The target is a riboflavin biosynthesis protein RibD domain-containing protein from Myxococcota.

Target sequence: MGLLTFGLNVTLDGCIDHTQGIVDDELHDYWTQLMEQSGAMLFGRNTYELMEGAWPAVARDEKAPRAMREWAQKLEAKAKYVVSGSRSKFPWQNTIKVEGDLREAISALKVKTAKGVLVGAPKLATALEELGLIDEYRIVVHPIISGRGPTLFHGLSSARHLELLSTQRFKSGVQALHFRRKAG

Starting binder sequence: HKLTKEEKEEIEYYEKIWEKKEAEFHKKYPNMFLRVTFHKGRYYIILFPLISLGAFEPWDHFRVYKLDTTNPEEVLKILLEVIKEYEKEQ

The two are predicted to dock like this:
């Protein structure tokens, strides 16, 4: 039985839509290692469509920065599950449409994916959290106060209590926090 | 139709200019990724925040421009307009 893990970069004040984050080799390696360890990735349609338009070209671009090319190649090879209501054709390799009721489909995906499933899409993750499907949280906090922009998990029906499993401090001052959901 | 030697040399000339502009952009905006790419007969200009590697959800700042031209000088003009527009937004 695999876990569903939500992972995202945020500011100190909880902003999820920012351009000021610190991106270095340590951050890149953190997300790349997490993707490699996961059995599958889970996306919403909008996120998938932007990636489908960009990453296949980068994967084949011999002159692209090595980190970007390697990310694109690894993402291309990874199993990619896409939540979409209307779209039926997914030509990018290793892409599978999520069919049917969301609760049932994601529960089944967790059963069949022993290495776990990684989701980074905040809107989809909010729906999954409301359904109680997220098991773990990998929240990477950047030392930035944005002061504006959308915040993570806005609109949940009730508060959620988490247990801290570990922390990792990056040299940049970024903090990677690993939580699990508490029962109840 | 295969490219002539002259056509290949012209493309290489403009590619070096694109690469220089991409490097200048990254130096000025170190948290952004800007790249001219070529895939299945089409040029693309990709512009997005580097932080997006961990975010996976599209932001207003994640942009993919599918170009209708294969003329390398026209690609450069479009690249410069993309850069100019980004600079105006900052």
């Amino acid at each position: 039985m695999g876990l569903l893990t939500f992972g995202l970069n945020v500011t100190l004040d909880g902003c999820i839509d920012h351009t000021q984050g610190i991106v270095d080799d340590e951050l890149h390696d953190y997300w790349t290692q997490l993707m490699e360890q996961s059995g599958a990735m889970l996306f919403g349609r909008n996120t998938y469509e932007l990636m489908e338009g960009a990453w296949p070209a980068v994967a084949r671009d011999e002159k692209a920065p090595r980190a970007m090319r390697e990310w694109a190649q690894k993402l291309e090879a990874k199993a990619k599950y896409v939540v979409s209501g209307s779209r039926s054709k997914f030509p990018w390799q290793n892409t599978i449409k999520v069919e049917g009721d969301l609760r049932e489909a994601i529960s089944a995906l967790k059963v069949k994916t022993a290495k776990g499933v990684l989701v980074g899409a905040p809107k989809l993750a909010t729906a999954l959290e409301e359904l109680g499907l997220i098991d773990e949280y990998r929240i990477v906090v950047h030392p930035i106060i944005s002061g504006r922009g959308p915040t993570l998990f806005h609109g949940l029906s009730s508060a959620r209590h988490l247990e801290l499993l570990s922390t990792q401090r990056f040299k940049s001052g970024v903090q990677a926090l690993h939580f699990r959901r508490k029962a109840g | 139709h295969k490219l002539t030697k002259e056509e290949k040399e012209e493309i290489e000339y403009y590619e070096k200019i694109w690469e220089k502009k991409e490097a200048e952009f990254h130096k000025k905006y170190p948290n952004m990724f800007l790249r001219v790419t070529f895939h299945k007969g089409r040029y693309y200009i990709i512009l997005f925040p580097l932080i997006s590697l961990g975010a996976f959800e599209p932001w207003d700042h994640f942009r993919v421009y599918k170009l209708d031209t294969t003329n390398p000088e026209e690609v450069l003009k479009i690249l410069l307009e993309v850069i100019k527009e980004y600079e105006k937004e900052q």

Nothing here is measured experimentally; the structures and binding effects are all computational predictions.

## Step 1: positions 54 and 61

Swapping in G to W at position 54 and H to M at position 61 is predicted to leave an equally good binder. The loop glycine hardly reaches the target, whereas tryptophan settles against target G7, W31, M41, W71 and L118 to G120. Binder F56, however, loses target M41, F43 and G120, so the two rings may be competing for one hydrophobic pocket. Methionine keeps the histidine's contact with target T19. The starting design remains the baseline.

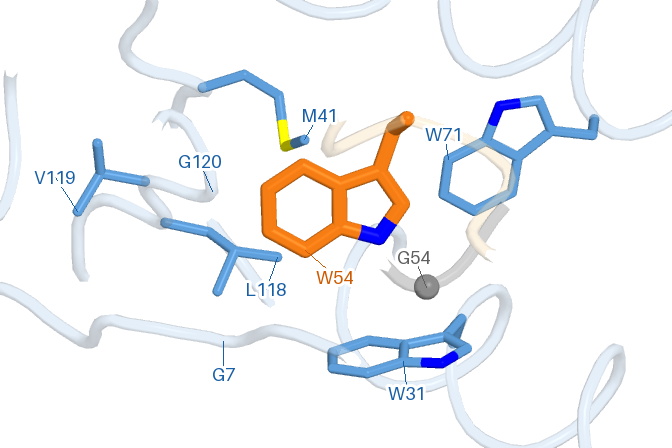
G to W at position 54 near target W31, M41, W71 and L118, with the old binder overlaid on the new pose, the old side chain gray, the new one orange and target residues blue. Dashes in these pictures mark polar contacts in a single prediction; only those that persist from model to model count as bonds in the text.

## Step 2: positions 59 and 61

With W to E at position 59 and H to G at position 61, predicted binding holds. The binder loop gives up its packing against target I16 and T19: glutamate finds no lasting partner, and glycine only grazes target H18. Both rings look dispensable, but without a gain the baseline stays.

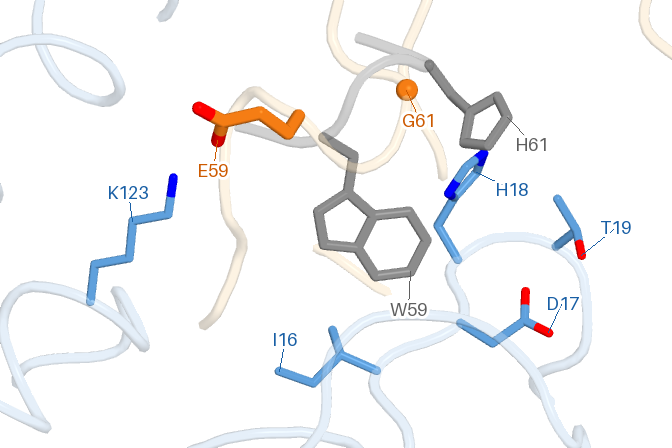
W to E at position 59 and H to G at position 61, beside target I16 to T19.

## Step 3: positions 33 and 58

The prediction flags a possible affinity loss for F to H at position 33 with P to V at position 58. In the baseline, binder F33 lies on the first strand against target P65 and M68, and the loop proline meets target L50. The variant cannot be placed reliably, so contacts cannot tell us which mutation is responsible. Neither is kept.

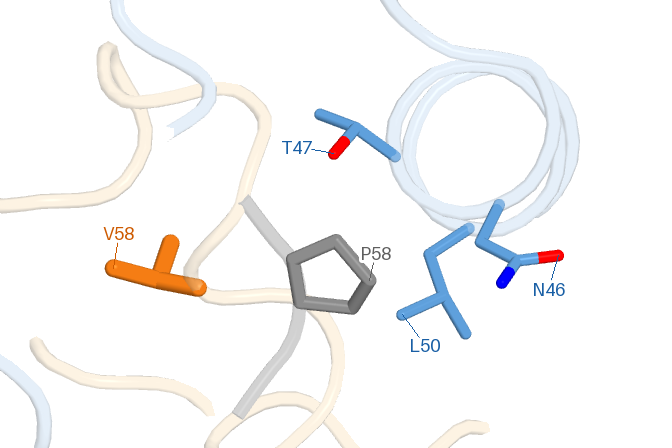
P to V at position 58 near target N46, T47 and L50, with the variant overlaid on the earlier pose.

## Step 4: positions 39 and 57

Following H to F at position 39 and E to N at position 57, the binder is expected to bind as tightly as the baseline. The ring on the first strand shifts from target A57 to P56. In the loop, the shorter asparagine loses glutamate's hydrogen bond to target T47 and its packing with A121 and P122. New contacts from binder A55 to target W71 and binder F56 to target W31 may compensate. The baseline stands.

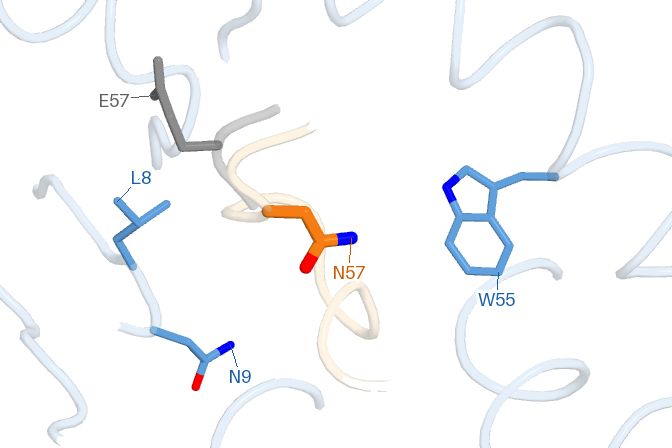
E to N at position 57 near target L8, N9 and W55, with the old binder overlaid on the new pose.

## Step 5: positions 50 and 59

Introducing L to F at position 50 and W to T at position 59 leaves predicted affinity about the same. Phenylalanine keeps leucine's hydrophobic partners, target V23 and M68, and adds P65. Threonine gives up target I16 and just brushes H18. Binder position 50 seems to have room for a ring, but neither mutation carries forward.

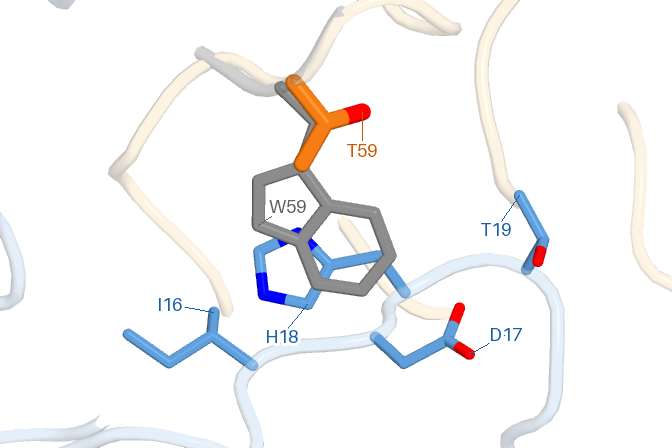
W to T at position 59, beside target I16 to T19.

## Step 6: positions 35 and 53

Computed binding worsens with R to E at position 35 and L to W at position 53. Arginine on the first strand forms a salt bridge with target D61 and a hydrogen bond to the target K63 backbone. Glutamate loses both and sets a negative charge beside D61. Tryptophan keeps leucine's partners, target H28, W55, M68 and W71, though the binder loop loses backbone hydrogen bonds to target N9 and T47. Repulsion is a plausible cause, but the added bulk may contribute. Both mutations are dropped.

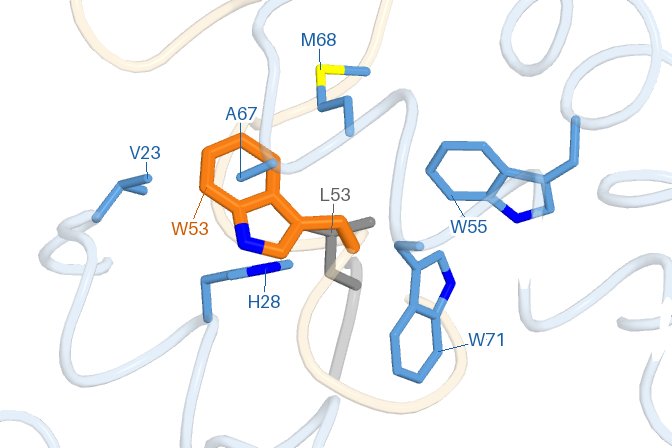
L to W at position 53, among target H28, W55, M68 and W71.

## Step 7: positions 32 and 39

M to S at position 32 with H to P at position 39 is flagged for a possible loss of predicted affinity. Serine loses only a glancing contact with target T19, while proline retains little of histidine's packing against target A57. Proline lacks a backbone NH and may distort the strand, which could explain why binder L50 and I51 also let go of target M68 and N9, respectively. The baseline is unchanged.

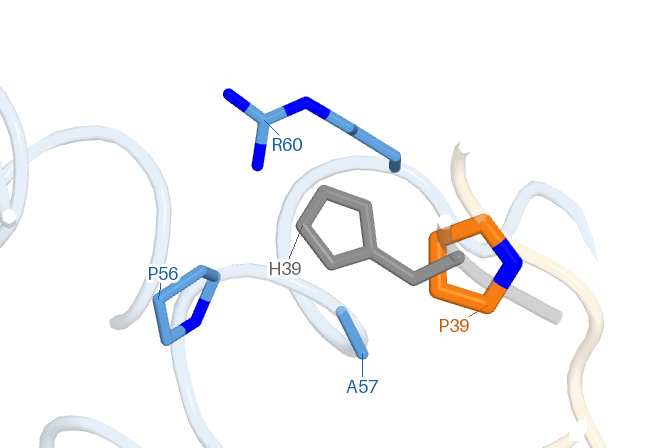
H to P at position 39, beside target P56, A57 and R60.

## Step 8: positions 51 and 55

After I to A at position 51 and A to S at position 55, the binder is predicted to hold the target as tightly as before. Alanine keeps the backbone hydrogen bond to target N9 and the contact with G21, but sheds packing against N9, H18, V23 and H142. Binder position 55 stays marginal as serine. The isoleucine apparently matters less than its reach suggests. Neither mutation is adopted.

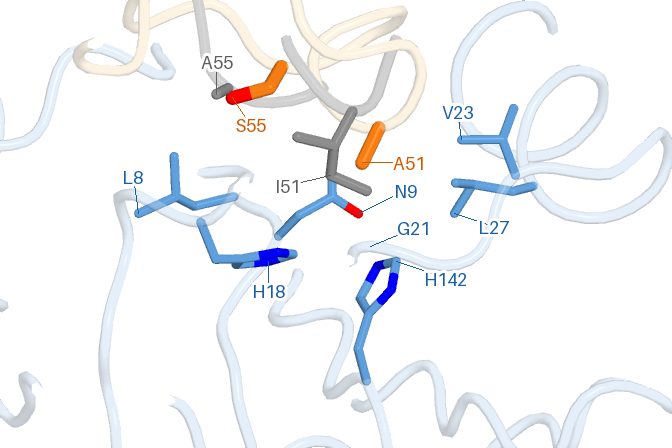
I to A at position 51 and A to S at position 55, near target N9, G21, V23 and H142.

## Step 9: positions 19 and 53

Swapping in E to D at position 19 and L to Y at position 53 is expected to give an equally good binder. The shorter acid on the first helix loses the salt bridge to target K63. Tyrosine retains leucine's contacts, adding target V23 and a backbone hydrogen bond to W71. The effects may cancel or both be small; either way, an aromatic ring seems to fit at binder position 53. The baseline stays.

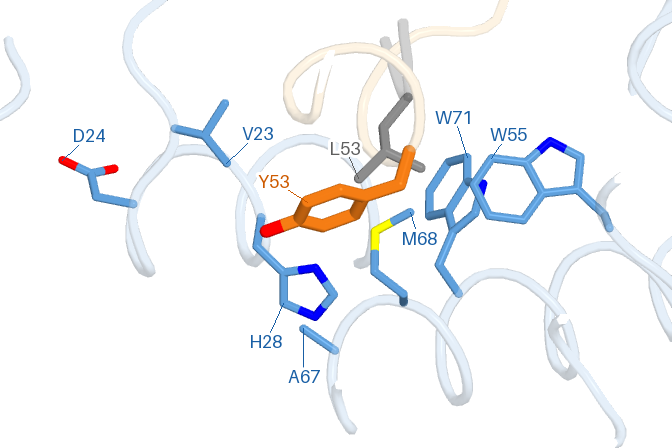
L to Y at position 53, among target V23, H28, W55, M68 and W71.

## Step 10: positions 58 and 61

Modelled binding holds with P to E at position 58 and H to S at position 61. Glutamate trades proline's contact with target L50 for N46 and T47, hydrogen bonding to the T47 backbone, while serine largely withdraws from target T19. Proline thus appears replaceable here, although the baseline keeps both original residues.

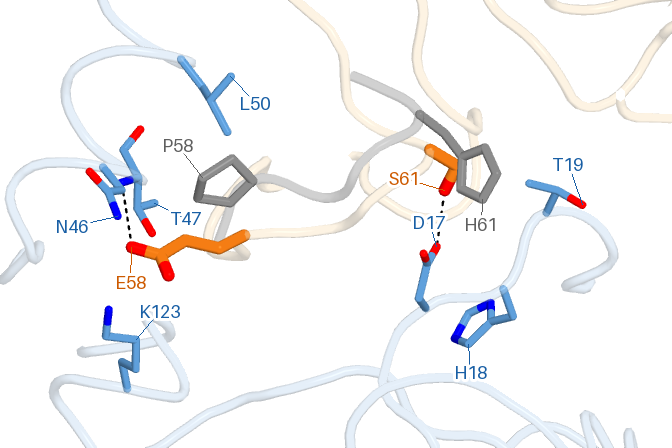
P to E at position 58 and H to S at position 61, near target T19, N46, T47 and L50.

## Step 11: positions 33 and 48

For F to V at position 33 with F to H at position 48, the prediction flags a possible drop in affinity. The two strand phenylalanines cover a hydrophobic patch formed by target W55, P65 and M68. Valine reaches only M68, and the more polar histidine scarcely meets W55 or M68. Binder L50 loses target M68 too. Poorer coverage of this patch is the likely cost, and the pair is set aside.

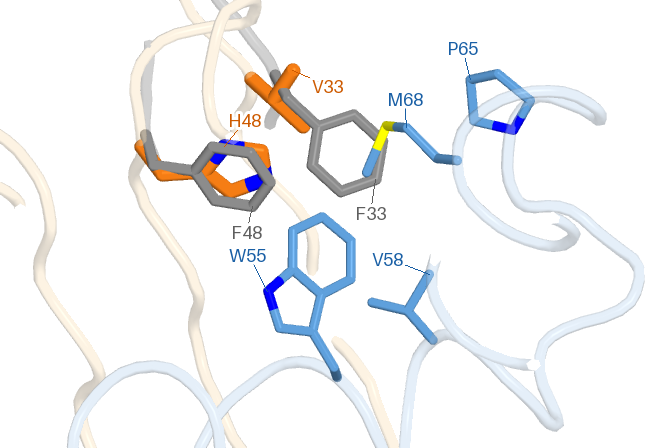
F to V at position 33 and F to H at position 48, facing target W55, V58, P65 and M68.

## Step 12: positions 35 and 59

Following R to H at position 35 and W to S at position 59, the binder is predicted to bind more tightly. Histidine replaces the salt bridge to target D61 with a hydrogen bond and rests against A64 instead of K63. Serine exchanges packing against target I16 for a hydrogen bond to H18, and binder F62 gains target M51. Compact polar groups may suit both sites, though neither mutation can be credited alone. This becomes the baseline.

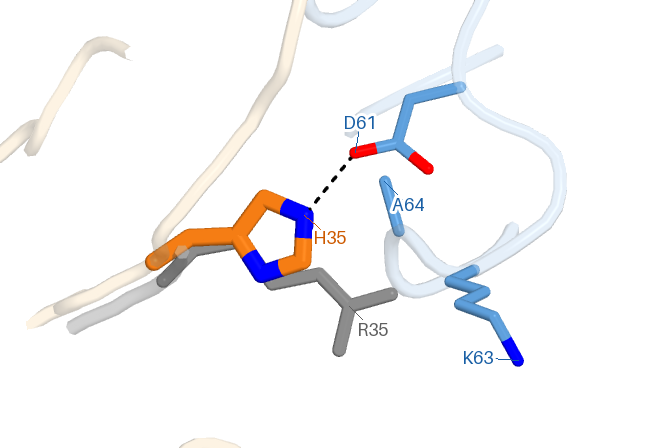
R to H at position 35, beside target D61, K63 and A64.

## Step 13: positions 33 and 57

Bringing in F to W at position 33 and E to Y at position 57 leaves computed affinity level with the new baseline. Tryptophan keeps target P65 and M68 and extends to V58, consistent with a large ring suiting this site. Tyrosine keeps target L8 and P122, but the hydrogen bonds from binder E57 and S59 to target H18 disappear. Gains and losses may balance, and the pair is not kept.

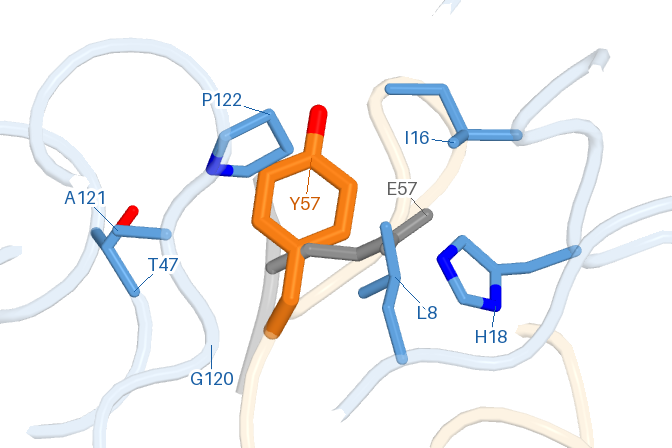
E to Y at position 57, near target L8, H18, T47 and P122.

## Step 14: positions 44 and 48

Predicted binding improves with Y to L at position 44 and F to M at position 48, both on the second strand. Leucine, like tyrosine, only skims the target near G53, and methionine keeps target W55 and M68. A flexible hydrophobic chain may fit better, but the contacts do not explain the gain. Some even vanish, including the backbone hydrogen bond from binder I51 to target N9. Both mutations join the baseline.

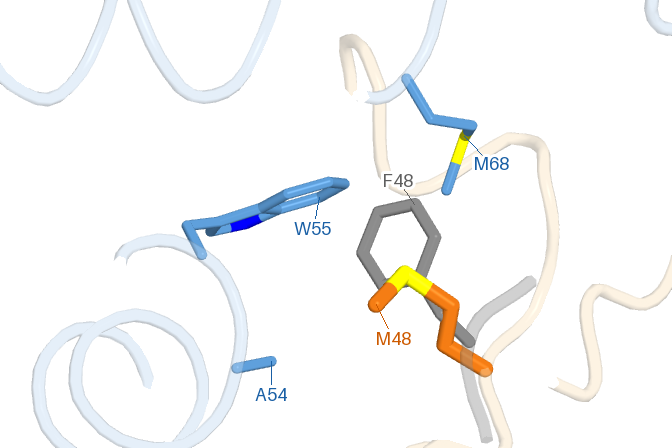
F to M at position 48, facing target A54, W55 and M68.

## Step 15: positions 31 and 86

N to H at position 31 with Y to I at position 86 is flagged as possibly neutral for predicted affinity. The loop asparagine hydrogen bonds to the backbone of target T19 and G21; histidine keeps the G21 bond and leans on T19 and Q20. On the second helix, isoleucine loses tyrosine's faint contact with target T19. Both sites look peripheral, and the baseline stands.

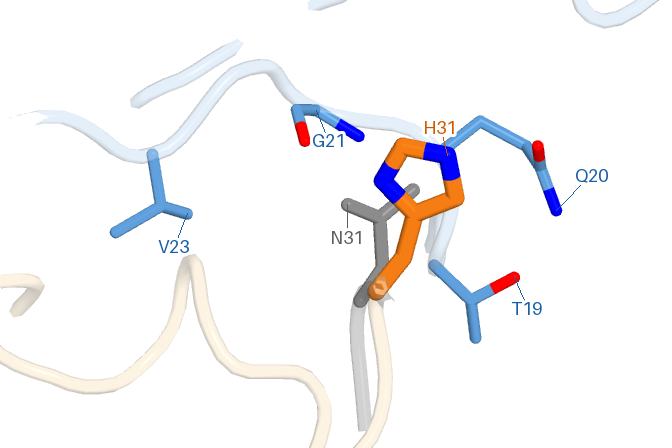
N to H at position 31, beside target T19, Q20, G21 and V23.

## Step 16: positions 56 and 61

After F to P at position 56 and H to G at position 61, the binder is expected to bind more tightly. Proline keeps target L118 and G120 and exchanges M41, F43, M51 and W71 for G7 and W31. Glycine mostly releases target T19. Binder E57 regains its hydrogen bond to target T47, while binder N31 loses its bonds to the target backbone. Proline may set the loop in a favorable shape. Glycine brings no evident gain in step 2, but its background differs here, so it may contribute. Both are kept.

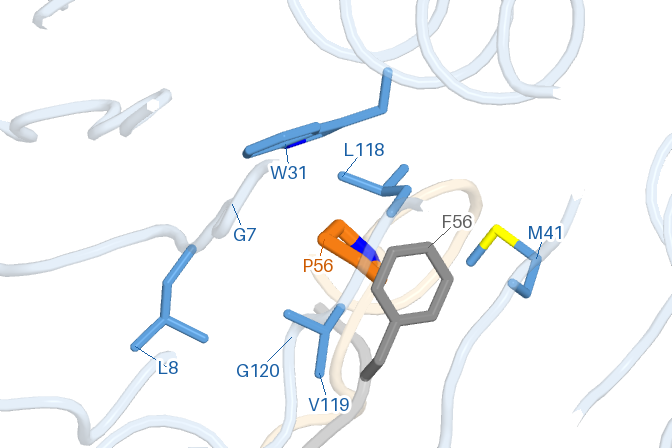
F to P at position 56, among target G7, W31, L118 and G120.

## The resulting design

The best design is that of step 16, predicted to bind far better than the start. It carries H35, L44, M48, P56, S59 and G61.

Final binder sequence: HKLTKEEKEEIEYYEKIWEKKEAEFHKKYPNMFLHVTFHKGRYLIILMPLISLGAPEPSDGFRVYKLDTTNPEEVLKILLEVIKEYEKEQ

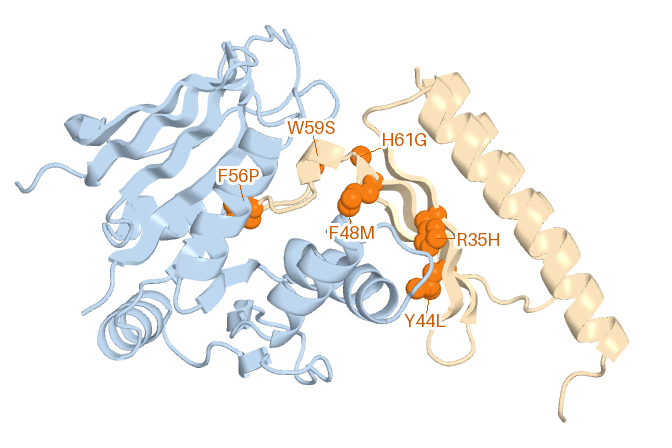
The whole final complex, with the target pale blue, the binder pale orange and side chains that differ from the start as orange spheres.

## What this target wants

The predictions favor hydrophobic cover over target W55, P65 and M68, from a large aromatic ring at binder position 33 and methionine or phenylalanine at 48. Opposite target D61, they favor a hydrogen bond donor at binder position 35, with no need for a salt bridge. Binder E15 and E19 pair with target K63, though the E19 bridge appears expendable.

In the binder loop, leucine or phenylalanine suits position 50, and leucine or tyrosine suits 53, against target H28, W55, M68 and W71. The favored loop has proline at 56, against target W31 and L118, with small residues at 59 and 61. Binder positions 51, 57 and 58 tolerate change, and extra bulk at 54 shows no net benefit.

Since every mutation comes paired, the warnings are inferences. The predictions argue against an acid facing target D61, proline at binder position 39, and smaller or more polar side chains at binder positions 33 and 48.